# Fitting a minibinder to a PqqD family protein

How can a small protein grip a surface that mixes oily side chains, charged groups and exposed backbone? Burying the oily parts is favorable, but polar groups that give up their water need new partners. The target here, a PqqD family protein from Bacillota, poses this problem across its strands, loops and helices.

Target sequence: MQLKLKSDLILREVADQHVIVPVGKRVQEVTSIVYISSSAAYLWEYMKNNEFEIDDLVKMIVEHYDGVSEETARKDVEGYIKLLTDNYIIDDGRVRGSVYVRVPKK

Starting binder, 83 residues: MRRRVKTYKDLSPEERKRVREAIRFILEPAAPHGNEEEIDKIIEKIEKFADLPLEDIIKKLKELIKSLNGNGKFSYVEFDMSV

Modelled complex:
Amino acid sequence: MQLKLKSDLILREVADQHVIVPVGKRVQEVTSIVYISSSAAYLWEYMKNNEFEIDDLVKMIVEHYDGVSEETARKDVEGYIKLLTDNYIIDDGRVRGSVYVRVPKK
Amino acid sequence: MRRRVKTYKDLSPEERKRVREAIRFILEPAAPHGNEEEIDKIIEKIEKFADLPLEDIIKKLKELIKSLNGNGKFSYVEFDMSV
């Protein structure tokens, strides 16, 4: 299944910490401050430039990092995608509050 | 000289500006509406901690963000991989 990130999200690095930061219209939708590890940031750089599948990310982890099993990498990647999805970062057609709920803004 | 201890004051003026802007952008959704003074105080604290390793400054920010939100009014999540 092909996945992609929503637009208007940037990754900031502050003191070797990585933070997903919403900008523009995304500020109303992505209201969580999301800190991610360096390996998750490595995947983010690929995801921001490509459509991807979970298998692509699992392969990147097992090929880039030594001593991690495919099973562990898959569990980690699935957890990462779930966290991003739950925080409205994955472009899957869902918006915060579904159909009739709007994030207060103005 | 200590090995790989990067502090806020080790950053160029432009890098410091970018760090402050990123922190302000992160904090604005978390602060009470119209409470720019509280955000400015947080930003000033970072400059007062300029001699600390950046990791320690980031830890202080995370603690403050949790405190500002208390019981999750402020959505704060972390994700780590096994690697």

Every structure and binding outcome here is computed rather than measured. Each mutant carries one or more swaps in the binder and is compared with the reference, the best design so far. The first reference is the starting binder, which has no reliable placement on the target.

## Mutant 1

What do Ile58 to Leu and Phe79 to Thr do to binding?

They weaken predicted binding. The first swap moves a side-chain branch in helix 3, and the second removes an aromatic ring from the binder's strand. Neither design docks convincingly, so contacts cannot explain the loss.

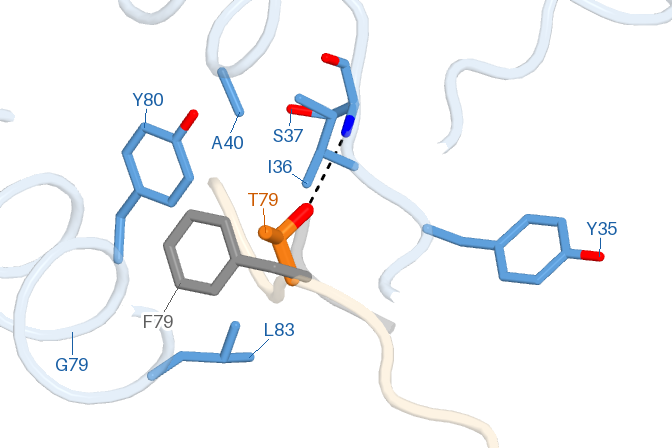
Phe79 to Thr near target Tyr35, Tyr80 and Leu83, with the old side chain gray, the new one orange and target residues blue. Here and below, any dashes link polar atoms that lie close in one sampled model; only those that persist from model to model count as bonds in the text.

## Mutant 2

What does Ala22 to Ile do to the interaction with the target?

It loosens the modelled interaction. Helix 1 gains a larger hydrophobic side chain, but the binder still finds no definite seat, leaving the cause unclear.

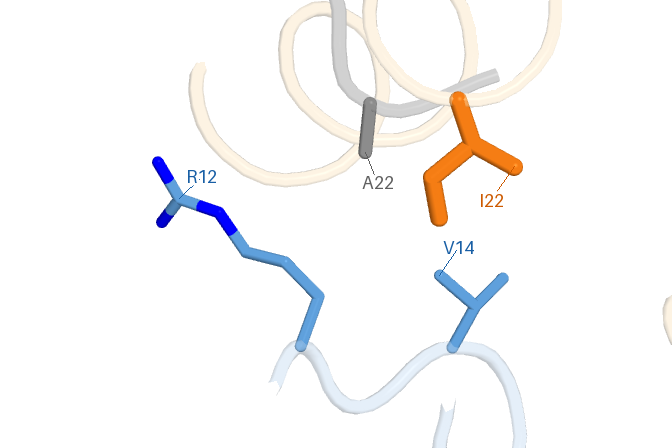
Ala22 to Ile, with target Arg12 and Val14.

## Mutant 3

Does Lys62 to Val disrupt the binder's association with the target?

Yes, predicted association suffers. Valine removes a charge from helix 3 and generally suits helices less well than lysine. That might matter, but there is no trustworthy complex to check.

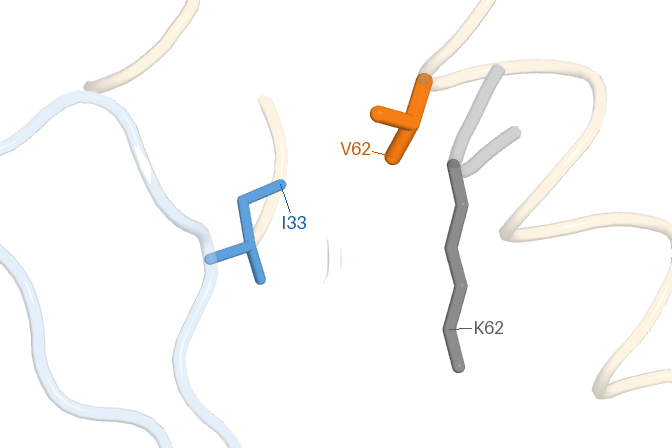
Lys62 to Val near target Ile33, with the old binder laid onto the new pose.

## Mutant 4

Should we expect Ser75 to Leu, Glu78 to Val and Met81 to Glu to leave binding intact, or change it?

Expect a change for the worse. The binder's strand becomes oilier and the following loop gains a charge. Placement stays uncertain, and no single swap can be blamed.

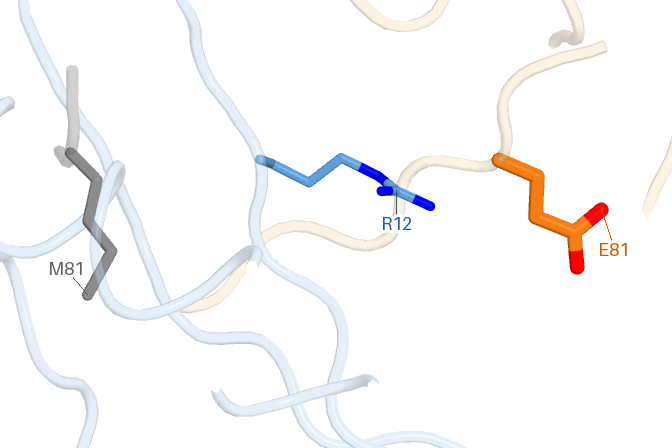
Met81 to Glu near target Arg12, with the old binder overlaid on the new pose.

## Mutant 5

Leu54 to Trp with Met81 to Val: good idea or bad idea for binding?

Bad idea; predicted binding drops. Helix 3 gains a bulky ring, while a flexible loop side chain becomes short and branched. With the docking unresolved, contacts offer no explanation.

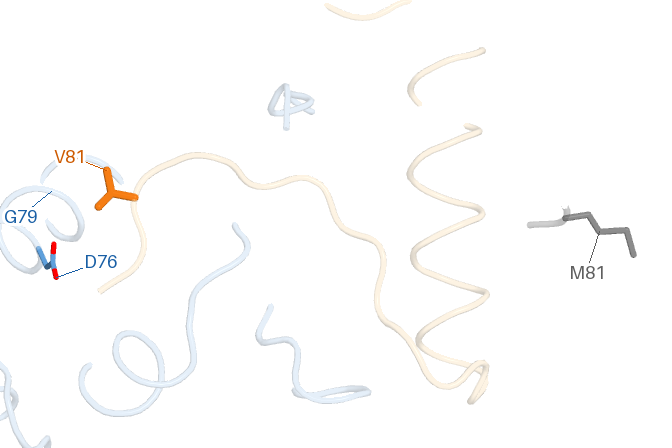
Met81 to Val near target Asp76 and Gly79, with the old binder overlaid on the new pose.

## Mutant 6

What do Leu54 to Lys, Ile58 to Met and Glu78 to Val do to binding?

They weaken computed binding. Helix 3 gains charge and side-chain flexibility, and the strand loses an acid. Again, no dependable interface emerges to show why.

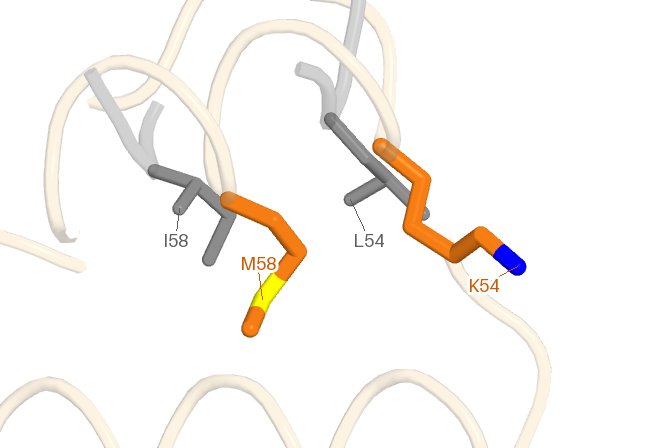
Ile58 to Met and Leu54 to Lys, with the old binder overlaid on the new pose and no target residue close enough to draw.

## Mutant 7

How do Ser75 to Leu and Tyr76 to Val affect the interaction?

They are predicted to loosen it. Both strand positions lose a hydroxyl group, and one also loses its ring. The binder's position remains too doubtful to separate these effects.

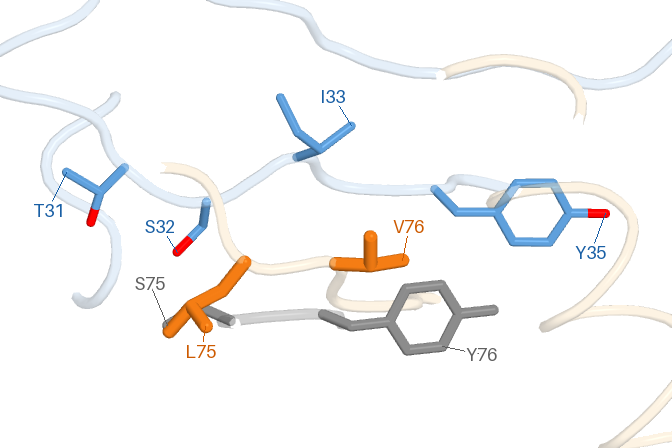
Ser75 to Leu and Tyr76 to Val, with target Thr31, Ser32, Ile33 and Tyr35.

## Mutant 8

Do Phe25 to Asp and Phe74 to Met disrupt association?

No, predicted association is about the same, so the starting binder remains the reference. This mutant does, however, settle into a definite position. Asp25 in helix 1 rests against target Ile10 and forms a salt bridge with target Arg12, a pairing phenylalanine cannot make. Met74, in a loop, contacts target Thr31, Ser32 and Ile33. Plausible contacts alone do not guarantee an improvement.

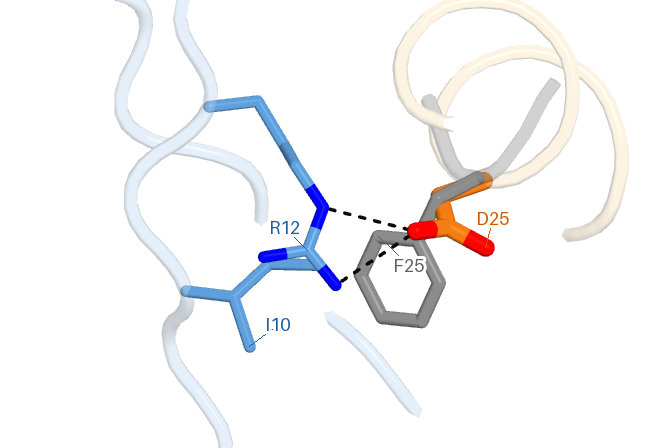
Phe25 to Asp near target Ile10 and Arg12, with the old binder overlaid on the new pose.

## Mutant 9

Should Ala22 to Glu, Glu78 to Lys and Val83 to Ser leave binding intact, or change it?

They change predicted binding for the worse. Helix 1 gains an acid, a strand charge reverses and the last residue turns polar. Neither design gives a reliable interface to interpret.

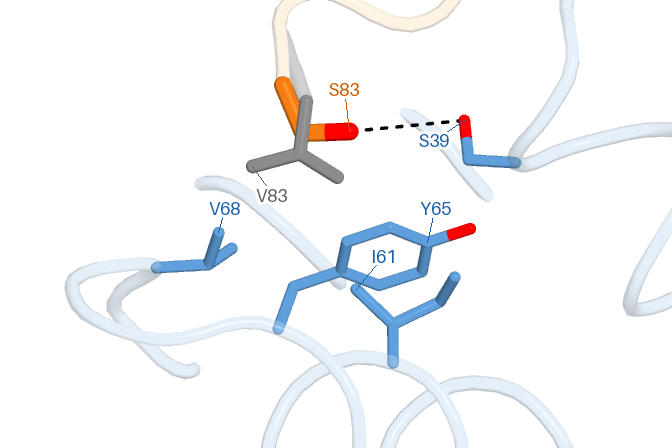
Val83 to Ser, with target Ser39, Ile61, Tyr65 and Val68.

## Mutant 10

Glu21 to Lys, Phe25 to Asp and Ile58 to Leu: good idea or bad?

Good idea; predicted affinity rises, and all three swaps enter the reference. The previously unplaced binder now docks. In helix 1, Asp25 again meets target Ile10 and pairs with target Arg12. In helix 3, Leu58 lies against target Val14, Gln17 and Tyr35.

Asp25 is common to both mutants that have docked so far, suggesting that its salt bridge helps orient the binder, though its effect is not isolated. Binder Lys21 puts a positive charge near target Arg12, which is hard to read as a benefit.

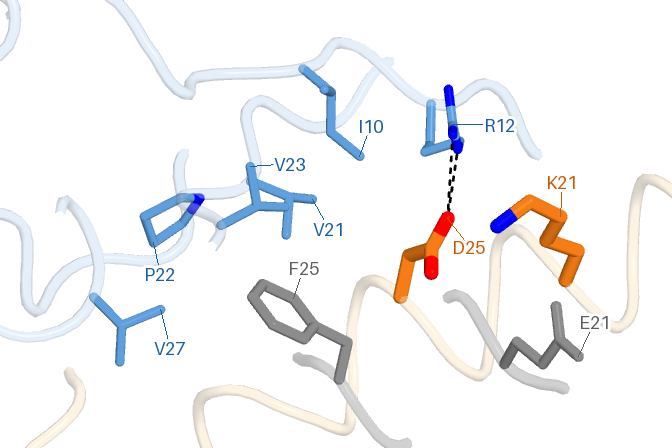
Phe25 to Asp and Glu21 to Lys, with target residues including Ile10, Arg12 and Val21.

## Mutant 11

What do Ile26 to Leu and Leu54 to Arg do to binding?

They greatly weaken predicted binding. In the reference, Ile26 of helix 1 contacts target Val19 and Ile33, and Leu54 of helix 3 contacts target Ala15. The mutant loses its defined position. Reshaping one hydrophobic contact or putting a charge into the other could each be responsible.

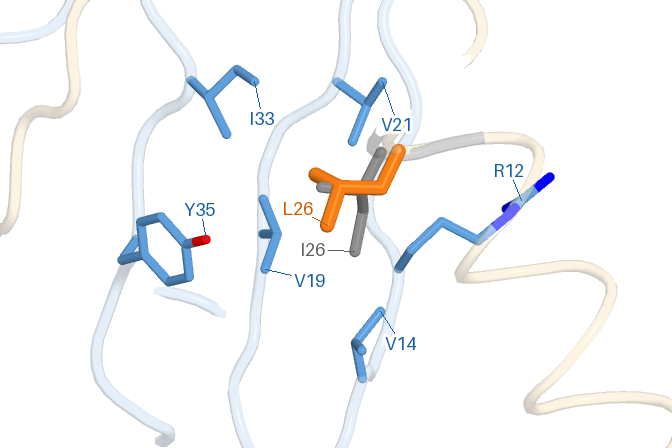
Ile26 to Leu, with target residues including Val19, Val21 and Ile33.

## Mutant 12

What does Lys73 to Gly do to the interaction?

It tightens the modelled interaction greatly, and Gly73 joins the reference. This loop position only grazes target Thr31 before and after, so direct contact does not explain the gain.

The contact changes lie elsewhere. Binder Pro29 moves from target Val21 and Val27 to target Thr31 and Ile33, binder Glu28 reaches target Val27, and binder Ala22 draws back from target Arg12. Glycine allows backbone angles that other residues resist, so it may let the neighboring strand and the helices seat together with less strain.

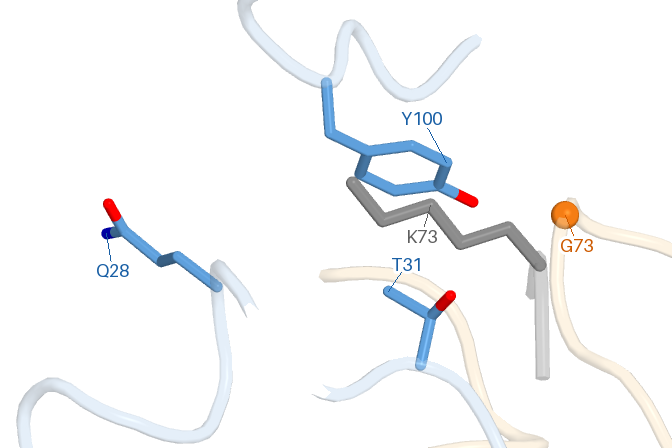
Lys73 to Gly, with target Gln28, Thr31 and Tyr100.

## Mutant 13

Do Glu55 to Arg and Ser82 to His disrupt association?

Yes, predicted association is severely disrupted. Glu55 in helix 3 brushes target Ala15, whereas Arg55 finds no lasting partner. In the binder's tail, His82 keeps serine's hydrogen bonds to target Asp76 and adds packing against it and target Thr72.

Meanwhile, binder Glu28 and Pro29 lose the contacts they gained with Gly73. The larger histidine may nudge the whole binder, but the two swaps are not tested separately.

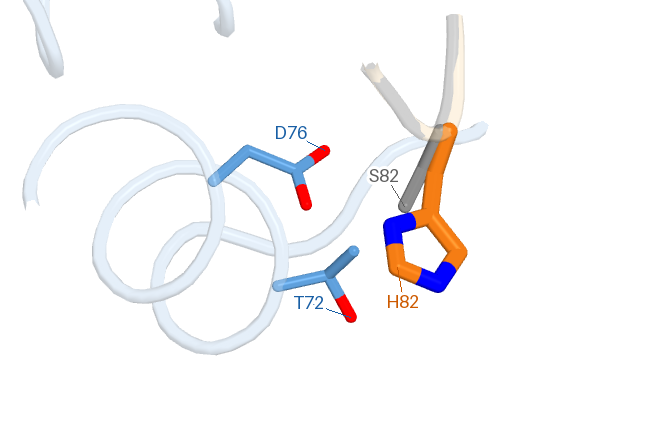
Ser82 to His, with target Thr72 and Asp76.

## Mutant 14

Should we expect Leu54 to Phe and Ser75 to Lys to preserve binding, or change it?

Expect a large change for the worse. Binder Leu54 only skims target Val14, but binder Ser75 sits against target Ser32 and pairs its backbone with target Thr31 and Ile33. The mutant no longer docks reliably. A long side chain may disturb that strand pairing, although the new ring in helix 3 could also contribute.

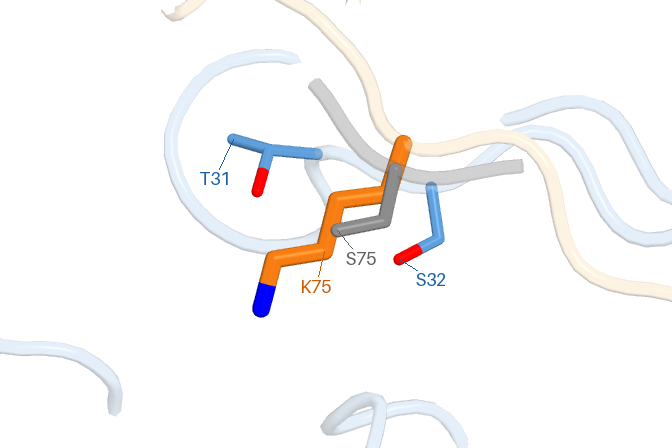
Ser75 to Lys, with target Thr31 and Ser32.

## Mutant 15

Ala22 to Ile with Glu55 to Arg: good idea or bad?

Good idea; computed affinity rises, and both swaps are carried forward. Binder Ala22 scarcely reaches target Arg12 and Val14, while the larger Ile22 packs against that arginine. Binder Arg55 trades glutamate's glancing contact with target Ala15 for packing against target Tyr35.

The binder also shifts. Its Val5 meets target Gln17, and its Leu11 and Glu15 meet target Val14, while its Ile26, Glu28 and Pro29 leave target Val19, Val27 and Pro22, respectively. Both swaps appear in earlier losses (mutants 2 and 13), so their value seems to depend on the surrounding sequence.

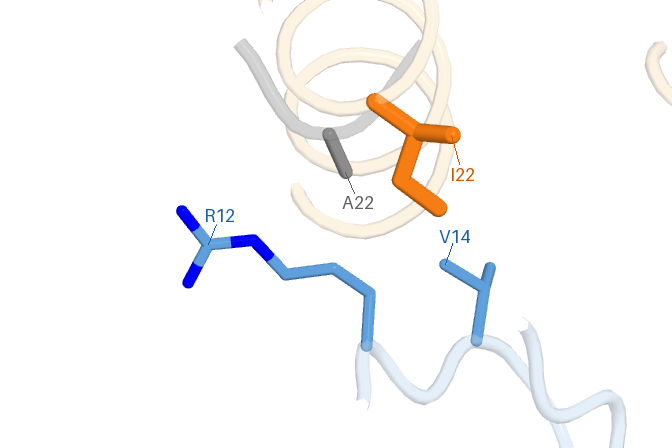
Ala22 to Ile, with target Arg12 and Val14.

## Mutant 16

What does Phe74 to Met do to binding?

It weakens predicted binding. Phe74, just before the binder's strand, lies against target Ile33. Methionine keeps that contact and adds target Ser32. Binder Leu58 and Tyr76 also reach target Ile33, and binder Phe79 reaches target Asp76. These gains do not explain the decline; perhaps a rigid ring fits here better than a flexible chain.

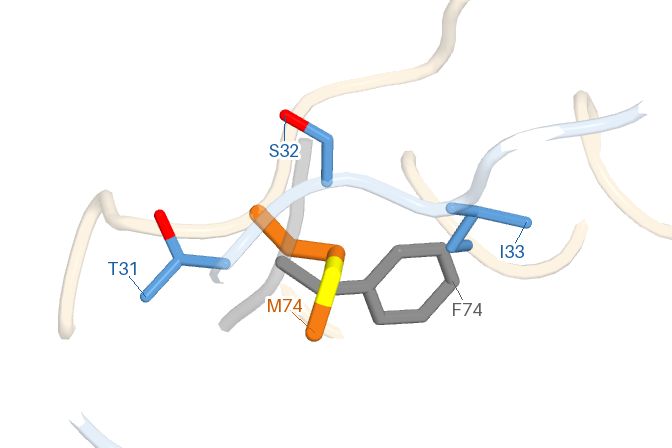
Phe74 to Met, with target Thr31, Ser32 and Ile33.

## Mutant 17

How do Val19 to His and Ser75 to Phe affect the interaction?

They sharply loosen the predicted interaction, and the binder's placement becomes uncertain. Val19 in helix 1 had covered target Val14, a nonpolar partner that may suit histidine poorly. Binder Ser75 had paired with the backbone of target Thr31 and Ile33. Leucine, lysine and phenylalanine at this position all occur in losing mutants, hinting that bulk is unwelcome, though each comes with other swaps.

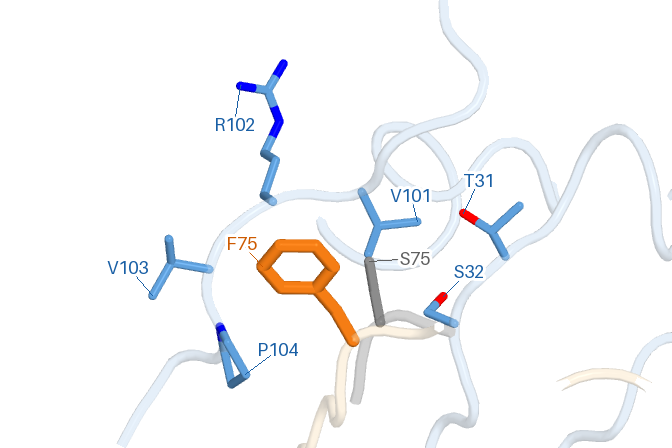
Ser75 to Phe, with target residues including Thr31, Ser32, Val101 and Arg102.

## Mutant 18

Does Pro29 to Val disrupt association?

No, modelled association is essentially unaffected, and the reference keeps proline. This helix 1 position exchanges target Val27 for target Pro22. Binder Ile26, Leu58 and Phe74 gain contacts with target Val21, Ile33 and Thr31, respectively. Either small nonpolar residue apparently serves.

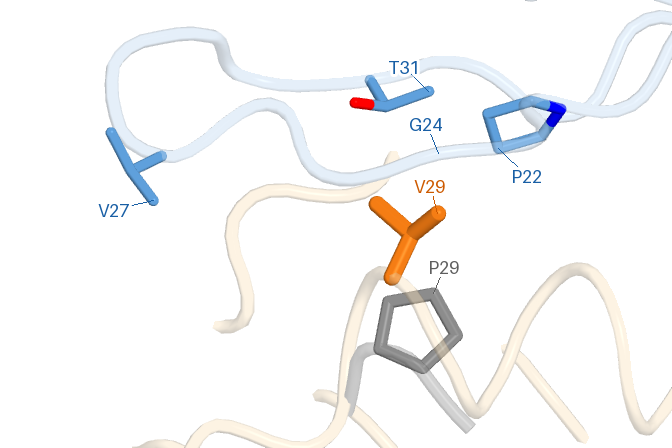
Pro29 to Val, with target Pro22, Gly24, Val27 and Thr31.

## Mutant 19

Should Val83 to Gln leave binding intact, or change it?

It changes predicted binding, much for the worse. The binder's terminal valine nestles against target Tyr65 and Val68. Glutamine keeps both and adds target Ser39, but brings a polar amide to a largely hydrophobic spot. Nearby, binder Met81 loses target Ile61 while gaining target Tyr80 and a backbone hydrogen bond to target Ser37. The new contacts probably fail to repay the disturbed hydrophobic fit.

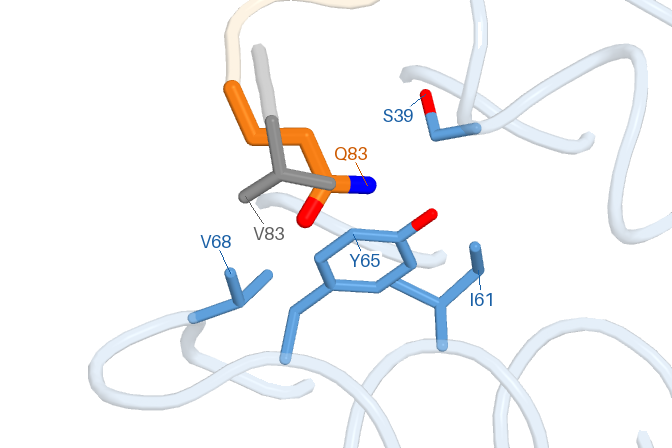
Val83 to Gln, with target Ser39, Ile61, Tyr65 and Val68.

## What this target wants

The best design is mutant 15, predicted to bind far better than the start, with a confidently modelled interface. It carries Glu21 to Lys, Ala22 to Ile, Phe25 to Asp, Glu55 to Arg, Ile58 to Leu and Lys73 to Gly.

Final sequence: MRRRVKTYKDLSPEERKRVRKIIRDILEPAAPHGNEEEIDKIIEKIEKFADLPLRDILKKLKELIKSLNGNGGFSYVEFDMSV

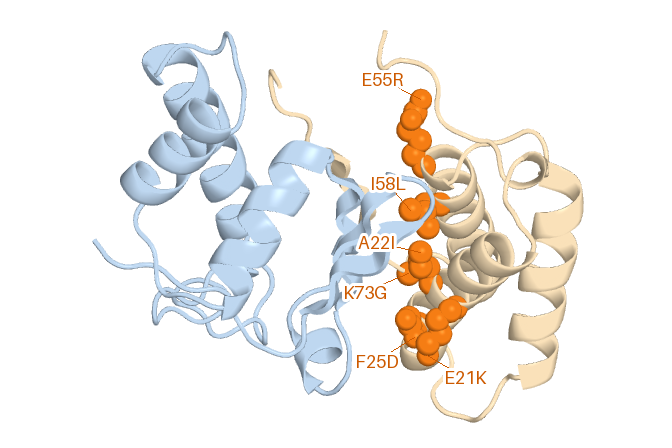
The final complex, with the target pale blue, the binder pale orange and side chains that differ from the start as orange spheres.

The predictions favor a binder strand whose Ser75, Val77 and Phe79 pair backbone to backbone with target Thr31, Ile33, Tyr35 and Ser37, while the valine and phenylalanine cover target Leu83. Before that strand, single swaps support glycine over lysine at 73 and phenylalanine over methionine at 74. After it, binder Met81 lies among target Leu43, Ile61 and Val77, Ser82 hydrogen-bonds to target Asp76, and a compact hydrophobic residue at 83 suits target Tyr65 and Val68.

On the binder's helices, the favored arrangement has an acid at 25 and isoleucine at 22 facing target Arg12, with Arg18 pairing with target Glu13 and Arg55 against target Tyr35. Aliphatic side chains at 19, 26, 54 and 58 cover target Val14, Val19 and Ile33. These preferences rest on combined swaps and modelled contacts, so they are less certain individually.

The predictions argue against glutamine at binder position 83 and, more tentatively, against bulk at 75 or 82 and charged or aromatic residues at 54. They reward side chains that suit their surroundings more consistently than side chains that simply add contacts.